The target is an iron-sulfur cluster assembly accessory protein from Actinomycetes. The site, approached here by a nanobody, spans several strands, a neighbouring helix and the loops around them, mixing hydrophobic side chains with charged ones.

Target sequence: MTDTLTHGLEITEAAKAELRRHIESADLSDLAEGEKLRLRVEVKVGGCAGFQYLPFVLTPELREDDLVKDFDGVEVVVDGMSAPFINGATFDFVDTFQKRSFEIDNPNSQGTCACGSSFN

Starting nanobody sequence: QVQLQESGGGLVQAGGSLRLSCAASGSISEYLSMDWDRQAPGKQRELVATIWFFGFTNYADSVKGRFTISRDNAKNTVYLQMNSLKPEDTAVYYCNAFLRVSPNKWESYWGQGTQVTVSS

Backbone model:
């Protein structure tokens, strides 16, 4: 580990490019001086499989226990509670001829429960 | 199955205004964001505006200050108010939504598009 505390979530080059496109097009008029938009990935404990991803967001919000990692100007924030669950996961953007999707590939979760909304 | 239908396009004089609507129907799952994209003849599709599920908005530099994206959750409808239209705004405008399709994946769904033509 470096001297800078950080989380173990990675992003692909495709995800970085898509996130940058959204961040650079964002209406920043509501941001305070010095604030910037970051990708927040968060889980909550619960559901039939033990925990669930919240919808990820672009947000200027920082919380006391947040861990931030910078990917060439695209910052990704994960709160302290979520970090252990997503350590080693990869945030990806898939852009095929007929489909665009955001995906999280998480080695700590290899399946879904019957309800389809959580992972284990 | 989610279906998206755009409406409100048409022919308008430069300096005029149009309001596009995108109505979502079918089995609506948890959505992440809704976008307006446009494609002019011979050009690549470009992102125009985004509204995230918590209301944060993004705009392309070329439309900032002239276009406003908004939503009506009760009607599952997203709007694009286009003011001060220019001939270079002429394009087919597409509605796009990222909907949660599995615990770790959000996929895009597109409407069929509505033509906007701005005469000089």
């Amino acid at each position: 580990m470096t001297d800078t505390l950080t989380h173990g979530l990675e992003i692909t080059e495709a995800a970085k490019a898509e996130l940058r496109r959204h961040i650079e097009s964002a209406d920043l008029s509501d941001l305070a001086e010095g604030e910037k938009l970051r990708l927040r990935v968060e889980v909550k404990v619960g559901g039939c499989a033990g925990f669930q991803y919240l919808p990820f967001v672009l947000t200027p919000e920082l919380r006391e226990d947040d861990l931030v990692k910078d990917f060439d100007g695209v910052e990704v924030v994960v709160d302290g509670m979520s970090a252990p669950f997503i350590n080693g996961a990869t945030f990806d953007f898939v852009d095929t001829f007929q489909k665009r999707s955001f995906e999280i590939d998480n080695p700590n979760s290899q399946g879904t429960c019957a309800c389809g909304s959580s992972f284990n | 199955q989610v279906q998206l239908q755009e409406s409100g396009g048409g022919l308008v004089q430069a300096g005029g205004s149009l309001r596009l609507s995108c109505a979502a129907s079918g089995s609506i799952s948890e959505y992440l964001s809704m976008d307006w994209d446009r494609q002019a003849p011979g050009k690549q599709r470009e992102l125009v505006a985004t509204i995230w599920f918590f209301g944060f908005t993004n705009y392309a530099d070329s439309v900032k200050g002239r276009f406003t994206i908004s939503r009506d959750n009760a009607k599952n409808t997203v709007y694009l108010q286009m003011n001060s239209l220019k001939p270079e705004d002429t394009a087919v405008y597409y509605c796009n939504a990222f909907l949660r399709v599995s615990p770790n994946k959000w996929e895009s769904y597109w409407g069929q598009g509505t033509q906007v033509t701005v005469s000089s």

All structures and binding effects described here come from calculation, and none has been measured. Residues are numbered sequentially along each chain, without an antibody numbering scheme. Every replacement is in the binder, and each design is compared with the current lead, initially the starting nanobody.

## Changes across CDR2 and CDR3

What does Phe54→Ser + Ser102→His + Ser108→Arg do? It is predicted to be strongly deleterious, and the lead stays. In the starting binder, Phe54 rests on target Val57, Ser102 has no stable partner, and Ser108 makes backbone hydrogen bonds with target Arg100. The variant cannot be placed with confidence. Losing a hydrophobic contact and putting one arginine beside another are both plausible costs, but they cannot be separated.

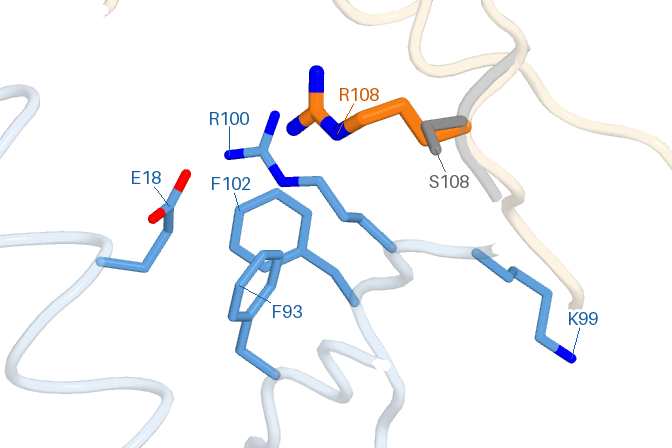
Ser108→Arg overlaid on the earlier pose near target Lys99, Arg100 and Phe102, with the old side chain gray, the new one orange and target residues blue. These views use one predicted model apiece and draw its polar contacts as dashes; the text follows the consensus of the predictions, so the two can differ.

## An acid at position 108

How does Ser108→Asp fare by itself? The calculation favors it, and it becomes the current lead. Aspartate keeps serine's backbone bonds to target Arg100, while adding a salt bridge to that arginine and a backbone hydrogen bond to target Lys99. Nearby, binder Leu32 gains contact with target Phe102 as binder Trp106 stops packing against it. The benefit probably comes from matching a positive patch without disturbing the backbone pairing.

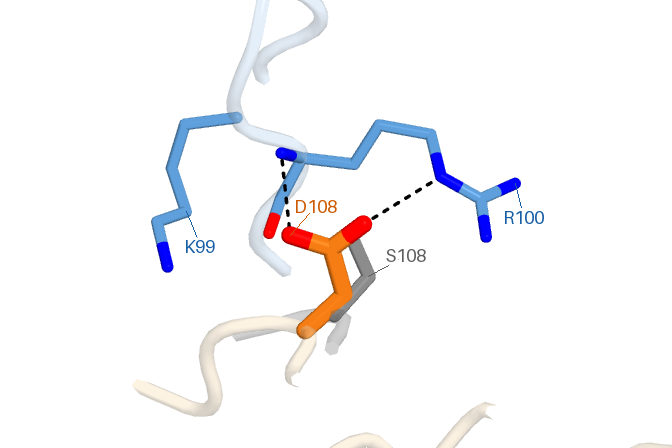
Ser108→Asp beside target Lys99 and Arg100.

## Related side chains in CDR1 and CDR2

What follows from Leu32→Ile + Phe53→Tyr + Asn58→Thr? This design is predicted to be beneficial and takes over as the lead. Ile32 retains leucine's contacts with target Phe56 and Phe102 and also reaches target Pro55. Binder Tyr53 extends from that proline to target Val57. Thr58 still lies against target Ala26 but gives up asparagine's hydrogen bonds to target His22 and Ser25, while binder Lys64 gains a salt bridge with target Asp27. Broader hydrophobic coverage may outweigh the lost bonds, though no single replacement can take the credit.

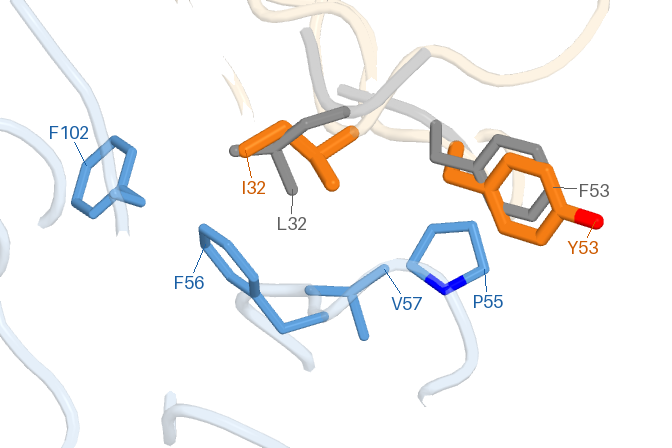
Leu32→Ile and Phe53→Tyr with target Pro55, Phe56, Val57 and Phe102.

## Exchanging rings and charges

Where does Tyr31→Asp + Phe98→Trp + Glu107→Leu lead? The calculation strongly disfavors it, so it is set aside. Asp31 settles against target Pro55, which tyrosine only grazes, and Leu107 adds target Ser101 to glutamate's contact with target Lys99. However, Trp98 keeps only Phe102 of phenylalanine's target partners, Phe93, Arg100 and Phe102, and binder Ile32 loses its hydrophobic contacts. The larger ring may push the surfaces apart, although the other replacements could contribute.

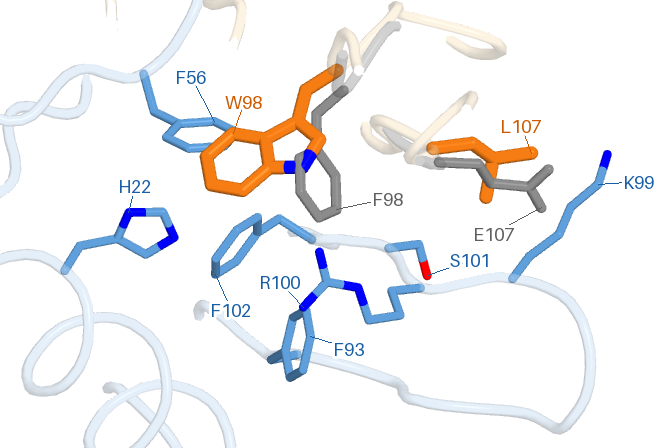
Phe98→Trp and Glu107→Leu near target Phe93, Lys99, Arg100, Ser101 and Phe102.

## Leucine at position 54

What is the effect of Phe54→Leu? It is predicted to be neutral, leaving the lead unchanged. Phenylalanine leans on target Val57, whereas leucine finds no lasting partner here. Elsewhere, the binder's own Arg100 picks up target Ser117. The ring at this CDR2 position appears dispensable.

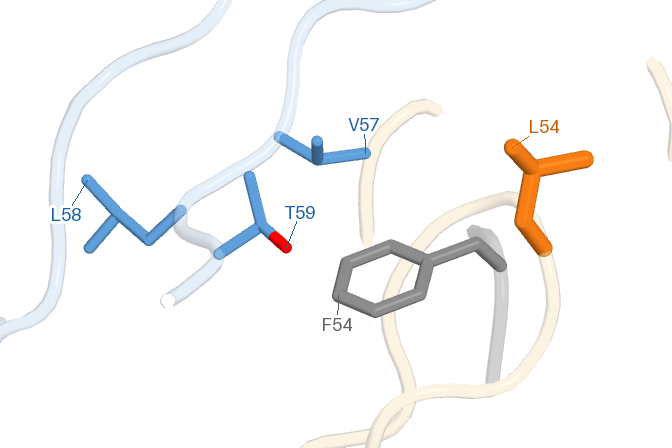
Phe54→Leu near target Val57, Leu58 and Thr59.

## Moving acidic side chains

How does the binder respond to Glu30→Met + Asp108→Thr + Tyr109→Glu? The predicted effect is severely deleterious, and the design is dropped. In the lead, Glu30 touches target Pro55, Asp108 pairs with target Arg100, and Tyr109 has no consistent contact. No reliable binding arrangement emerges for the variant. Threonine cannot form the salt bridge, and an acid next door may be unable to take it over, but these replacements are not tested separately.

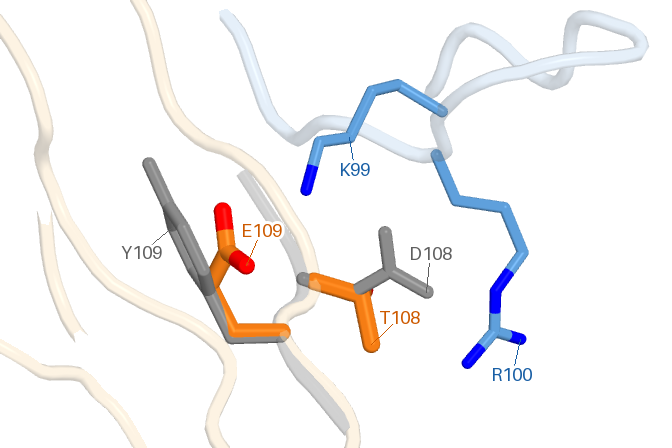
Asp108→Thr and Tyr109→Glu superimposed on the earlier pose near target Lys99 and Arg100.

## An acid at position 56

What happens with Phe56→Asp alone? It is heavily disfavored by the calculation, and the lead stands. The binder's phenylalanine sits among target Leu31, Leu37 and Pro60, and with aspartate the modelled complex becomes uncertain. These nonpolar neighbours offer a carboxylate nothing in exchange for the water it would shed, which likely explains the penalty.

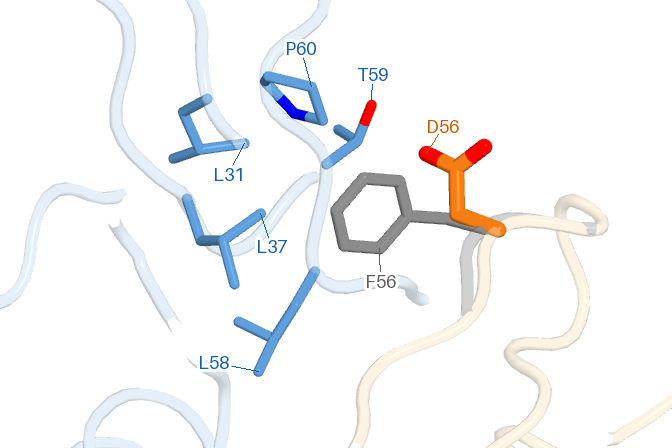
Phe56→Asp placed on the earlier pose among target Leu31, Leu37, Leu58 and Pro60.

## A base at position 98

And what of Phe98→Arg? This replacement is predicted to be strongly deleterious and is not kept. Phe98 lies against target Phe93, Arg100 and Phe102, while the arginine variant has no dependable placement. A positive charge probably suits neither the aromatic surface nor the target's arginine.

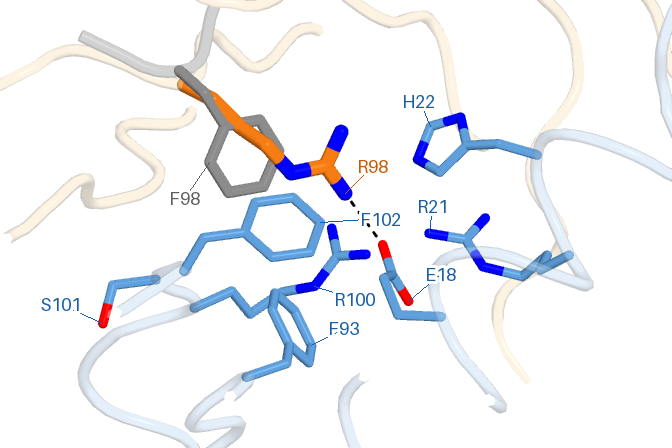
Phe98→Arg near target His22, Phe93, Arg100 and Phe102.

## CDR1 together with position 98

What comes of Ile28→Pro + Tyr31→Arg + Phe98→Val? The calculation disfavors the combination by a wide margin, so the lead remains. Ile28 has no regular target partner and Tyr31 only brushes target Pro55, making Phe98 the most engaged of the replaced residues. The variant's position on the target is unresolved. Valine may be too short to reach the target's aromatic rings, or proline and arginine may disturb CDR1.

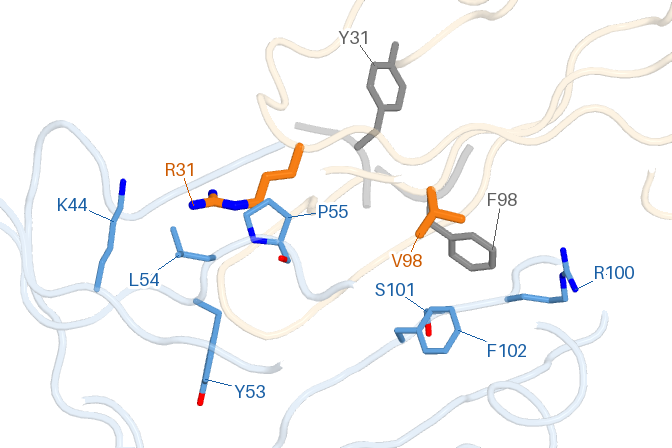
Phe98→Val and Tyr31→Arg overlaid on the earlier pose near target Pro55, Arg100 and Phe102.

## Leucine at position 56

How does Phe56→Leu compare with the current lead? The calculation finds it neutral, and phenylalanine stays. Leucine keeps target Leu37 and trades target Leu31 and Pro60 for Leu58. Binder Thr57 gains a backbone hydrogen bond with target Asp27, while binder Lys64 loses its salt bridge to that residue. Taken with the aspartate result, this suggests that nonpolar character matters more here than an aromatic ring.

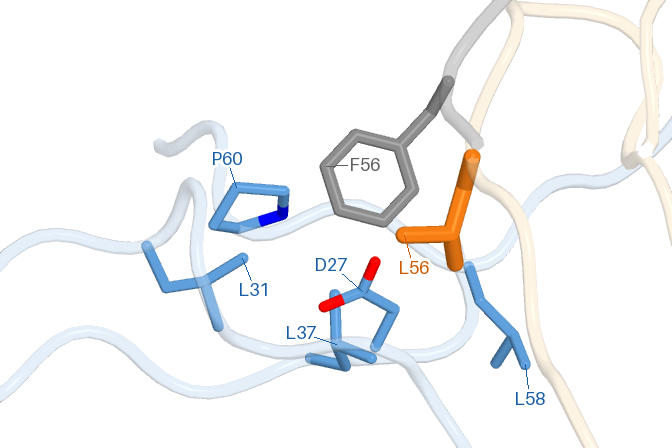
Phe56→Leu with target Leu31, Leu37, Leu58 and Pro60.

## Polar replacements along CDR3

What does Phe98→His + Asn104→Asp + Asp108→His bring? A large deleterious effect is predicted, and none of it carries forward. In the lead, Phe98 covers the target's aromatic patch, Asn104 touches target Tyr53 and bonds to the backbone of target Ile104, and Asp108 pairs with target Arg100. The variant yields no trustworthy complex. Altering these anchors together may undo the grip of CDR3, but their individual costs are unknown.

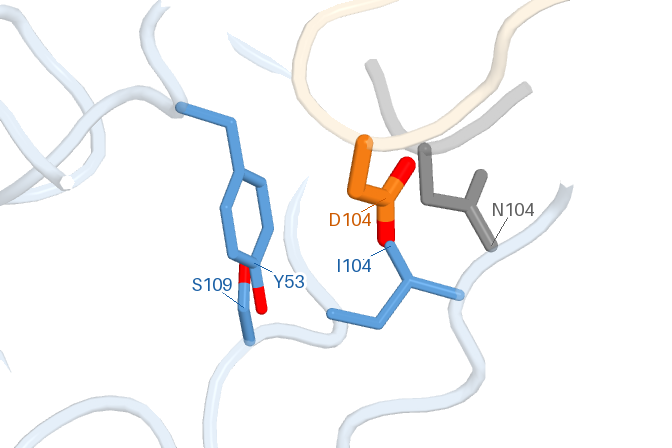
Asn104→Asp near target Tyr53, Ile104 and Ser109.

## A replacement in each CDR

How is Ile32→Tyr + Tyr59→Phe + Lys105→Asn received? It is sharply disfavored by the calculation, and the lead is retained. Ile32 fits against target Pro55, Phe56 and Phe102, Tyr59 skims target Ser25 through Asp27, and Lys105 forms a salt bridge with target Glu103. The new contacts cannot be read with confidence. Tyrosine might crowd the hydrophobic patch, and asparagine removes a charge pair, so either could be responsible.

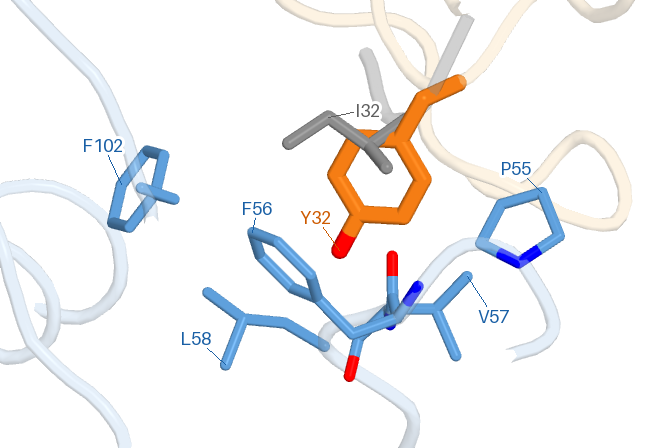
Ile32→Tyr set onto the earlier pose beside target Pro55, Phe56 and Phe102.

## Positions 35, 56 and 98

What results from Asp35→Ser + Phe56→Pro + Phe98→Met? The combination is predicted to be beneficial and becomes the current lead. Ser35 gives up aspartate's glancing contact with target His22. Pro56 keeps target Leu37, exchanging Leu31 and Pro60 for Ala26 and Leu58. Met98 keeps target Arg100 and Phe102 and swaps Phe93 for Ser101.

Around them, binder Asp37 gains a salt bridge with target Arg100, and binder Thr50 and Trp52 meet target His22 and Phe56, respectively. Binder Tyr53 leaves target Pro55, and binder Lys64 leaves target Asp27. Compact proline and flexible methionine may let the surfaces settle together while staying nonpolar, though this design cannot apportion the gain.

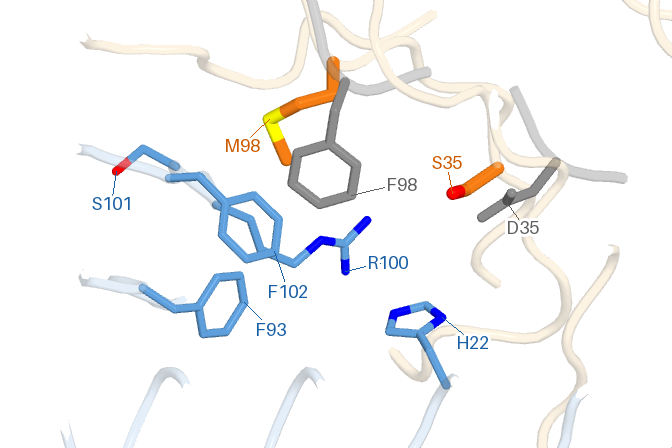
Phe98→Met and Asp35→Ser near target His22, Arg100, Ser101 and Phe102.

## A shorter acid in CDR1

Does Glu30→Asp make a difference? Its predicted effect is neutral, so the lead is unchanged. Binder Glu30 has no persistent contact in this lead, and aspartate merely grazes target Pro55. With the charge preserved at the rim of the interface, side-chain length seems to matter little.

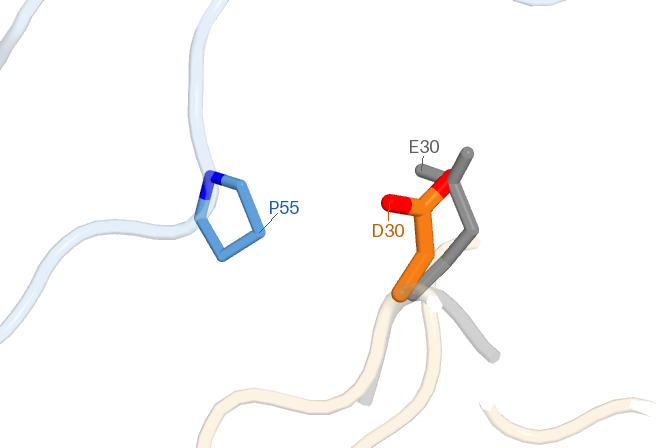
Glu30→Asp beside target Pro55.

## An acid at position 35

What if Ser35→Asp restores the original residue? The calculation disfavors it, and serine stays. Serine has no stable target partner, whereas aspartate forms a salt bridge with target Arg100, and binder Thr58 gains target Ser25. These contacts do not explain the loss. In the lead, binder Asp37 and Asp108 already pair with that arginine, so another acid may cost more in repulsion and lost water than it returns.

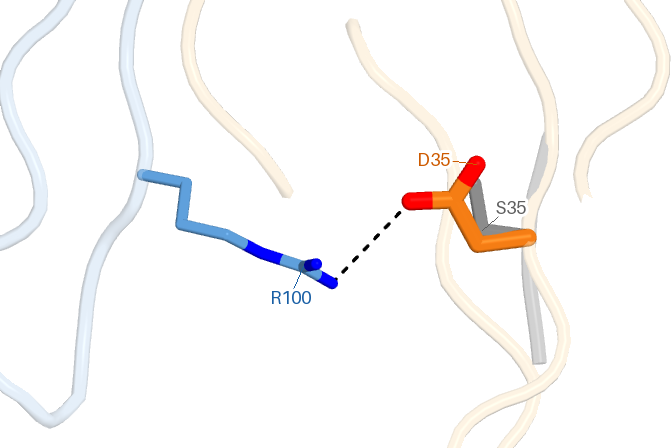
Ser35→Asp beside target Arg100.

## Positions 30, 33 and 54

How does Glu30→Asp + Ser33→Leu + Phe54→Leu perform? It is favored by the calculation and replaces the lead. None of the old side chains holds a steady contact. Now Asp30 brushes target Pro55, Leu33 lightly touches target His22, and Leu54 rests on target Val57. Binder Trp52 and Tyr53 also gather on Val57, and binder Thr58 gains target Ser25 while losing a hydrogen bond to target His22. Binder Ile32 releases target Pro55, and Trp52 releases target Phe56.

Closer packing around Val57 may underlie the gain. Asp30 and Leu54 are each predicted to be neutral alone, the latter in an earlier lead, so Leu33 or the combination may be responsible.

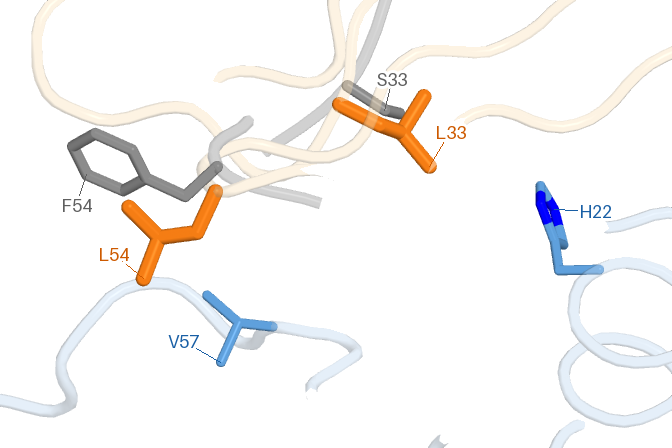
Phe54→Leu and Ser33→Leu with target His22 and Val57.

## The resulting nanobody

This last design is the best overall, with a confidently modelled interface and a large predicted advantage over the start. It carries Glu30→Asp + Leu32→Ile + Ser33→Leu + Asp35→Ser + Phe53→Tyr + Phe54→Leu + Phe56→Pro + Asn58→Thr + Phe98→Met + Ser108→Asp.

Final sequence: QVQLQESGGGLVQAGGSLRLSCAASGSISDYILMSWDRQAPGKQRELVATIWYLGPTTYADSVKGRFTISRDNAKNTVYLQMNSLKPEDTAVYYCNAMLRVSPNKWEDYWGQGTQVTVSS

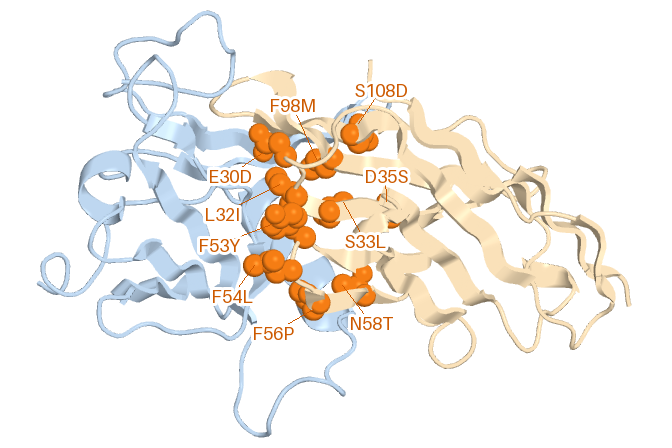
The whole final complex, with the target pale blue, the binder pale orange and side chains that differ from the start as orange spheres.

## What this target asks of a binder

The predictions favor a CDR3 that pairs its backbone with the target strand, through binder Asn104, Trp106 and Asp108 against target Ile104, Phe102 and Arg100. Charges should complement that strand, with binder Asp108 and Asp37 meeting target Arg100 and binder Lys105 meeting target Glu103.

They also favor nonpolar side chains of moderate size over the hydrophobic surface: binder Ile32 on target Phe56 and Phe102, methionine or phenylalanine at binder position 98 on Phe102, and proline, leucine or phenylalanine at binder position 56 on target Leu37. Binder Trp52, Tyr53 and Leu54 cover target Val57, while binder residues 57 to 59 hold the edge at target Ser25 through Asp27.

The clearest things to avoid, according to the calculation, are aspartate at binder position 56 and arginine at 98. Larger rings at 32 and 98 are suspect, though tested only in combinations. At position 35, serine is favored over aspartate even though the acid forms a salt bridge, so an added charge pair needs to be judged with its neighbours.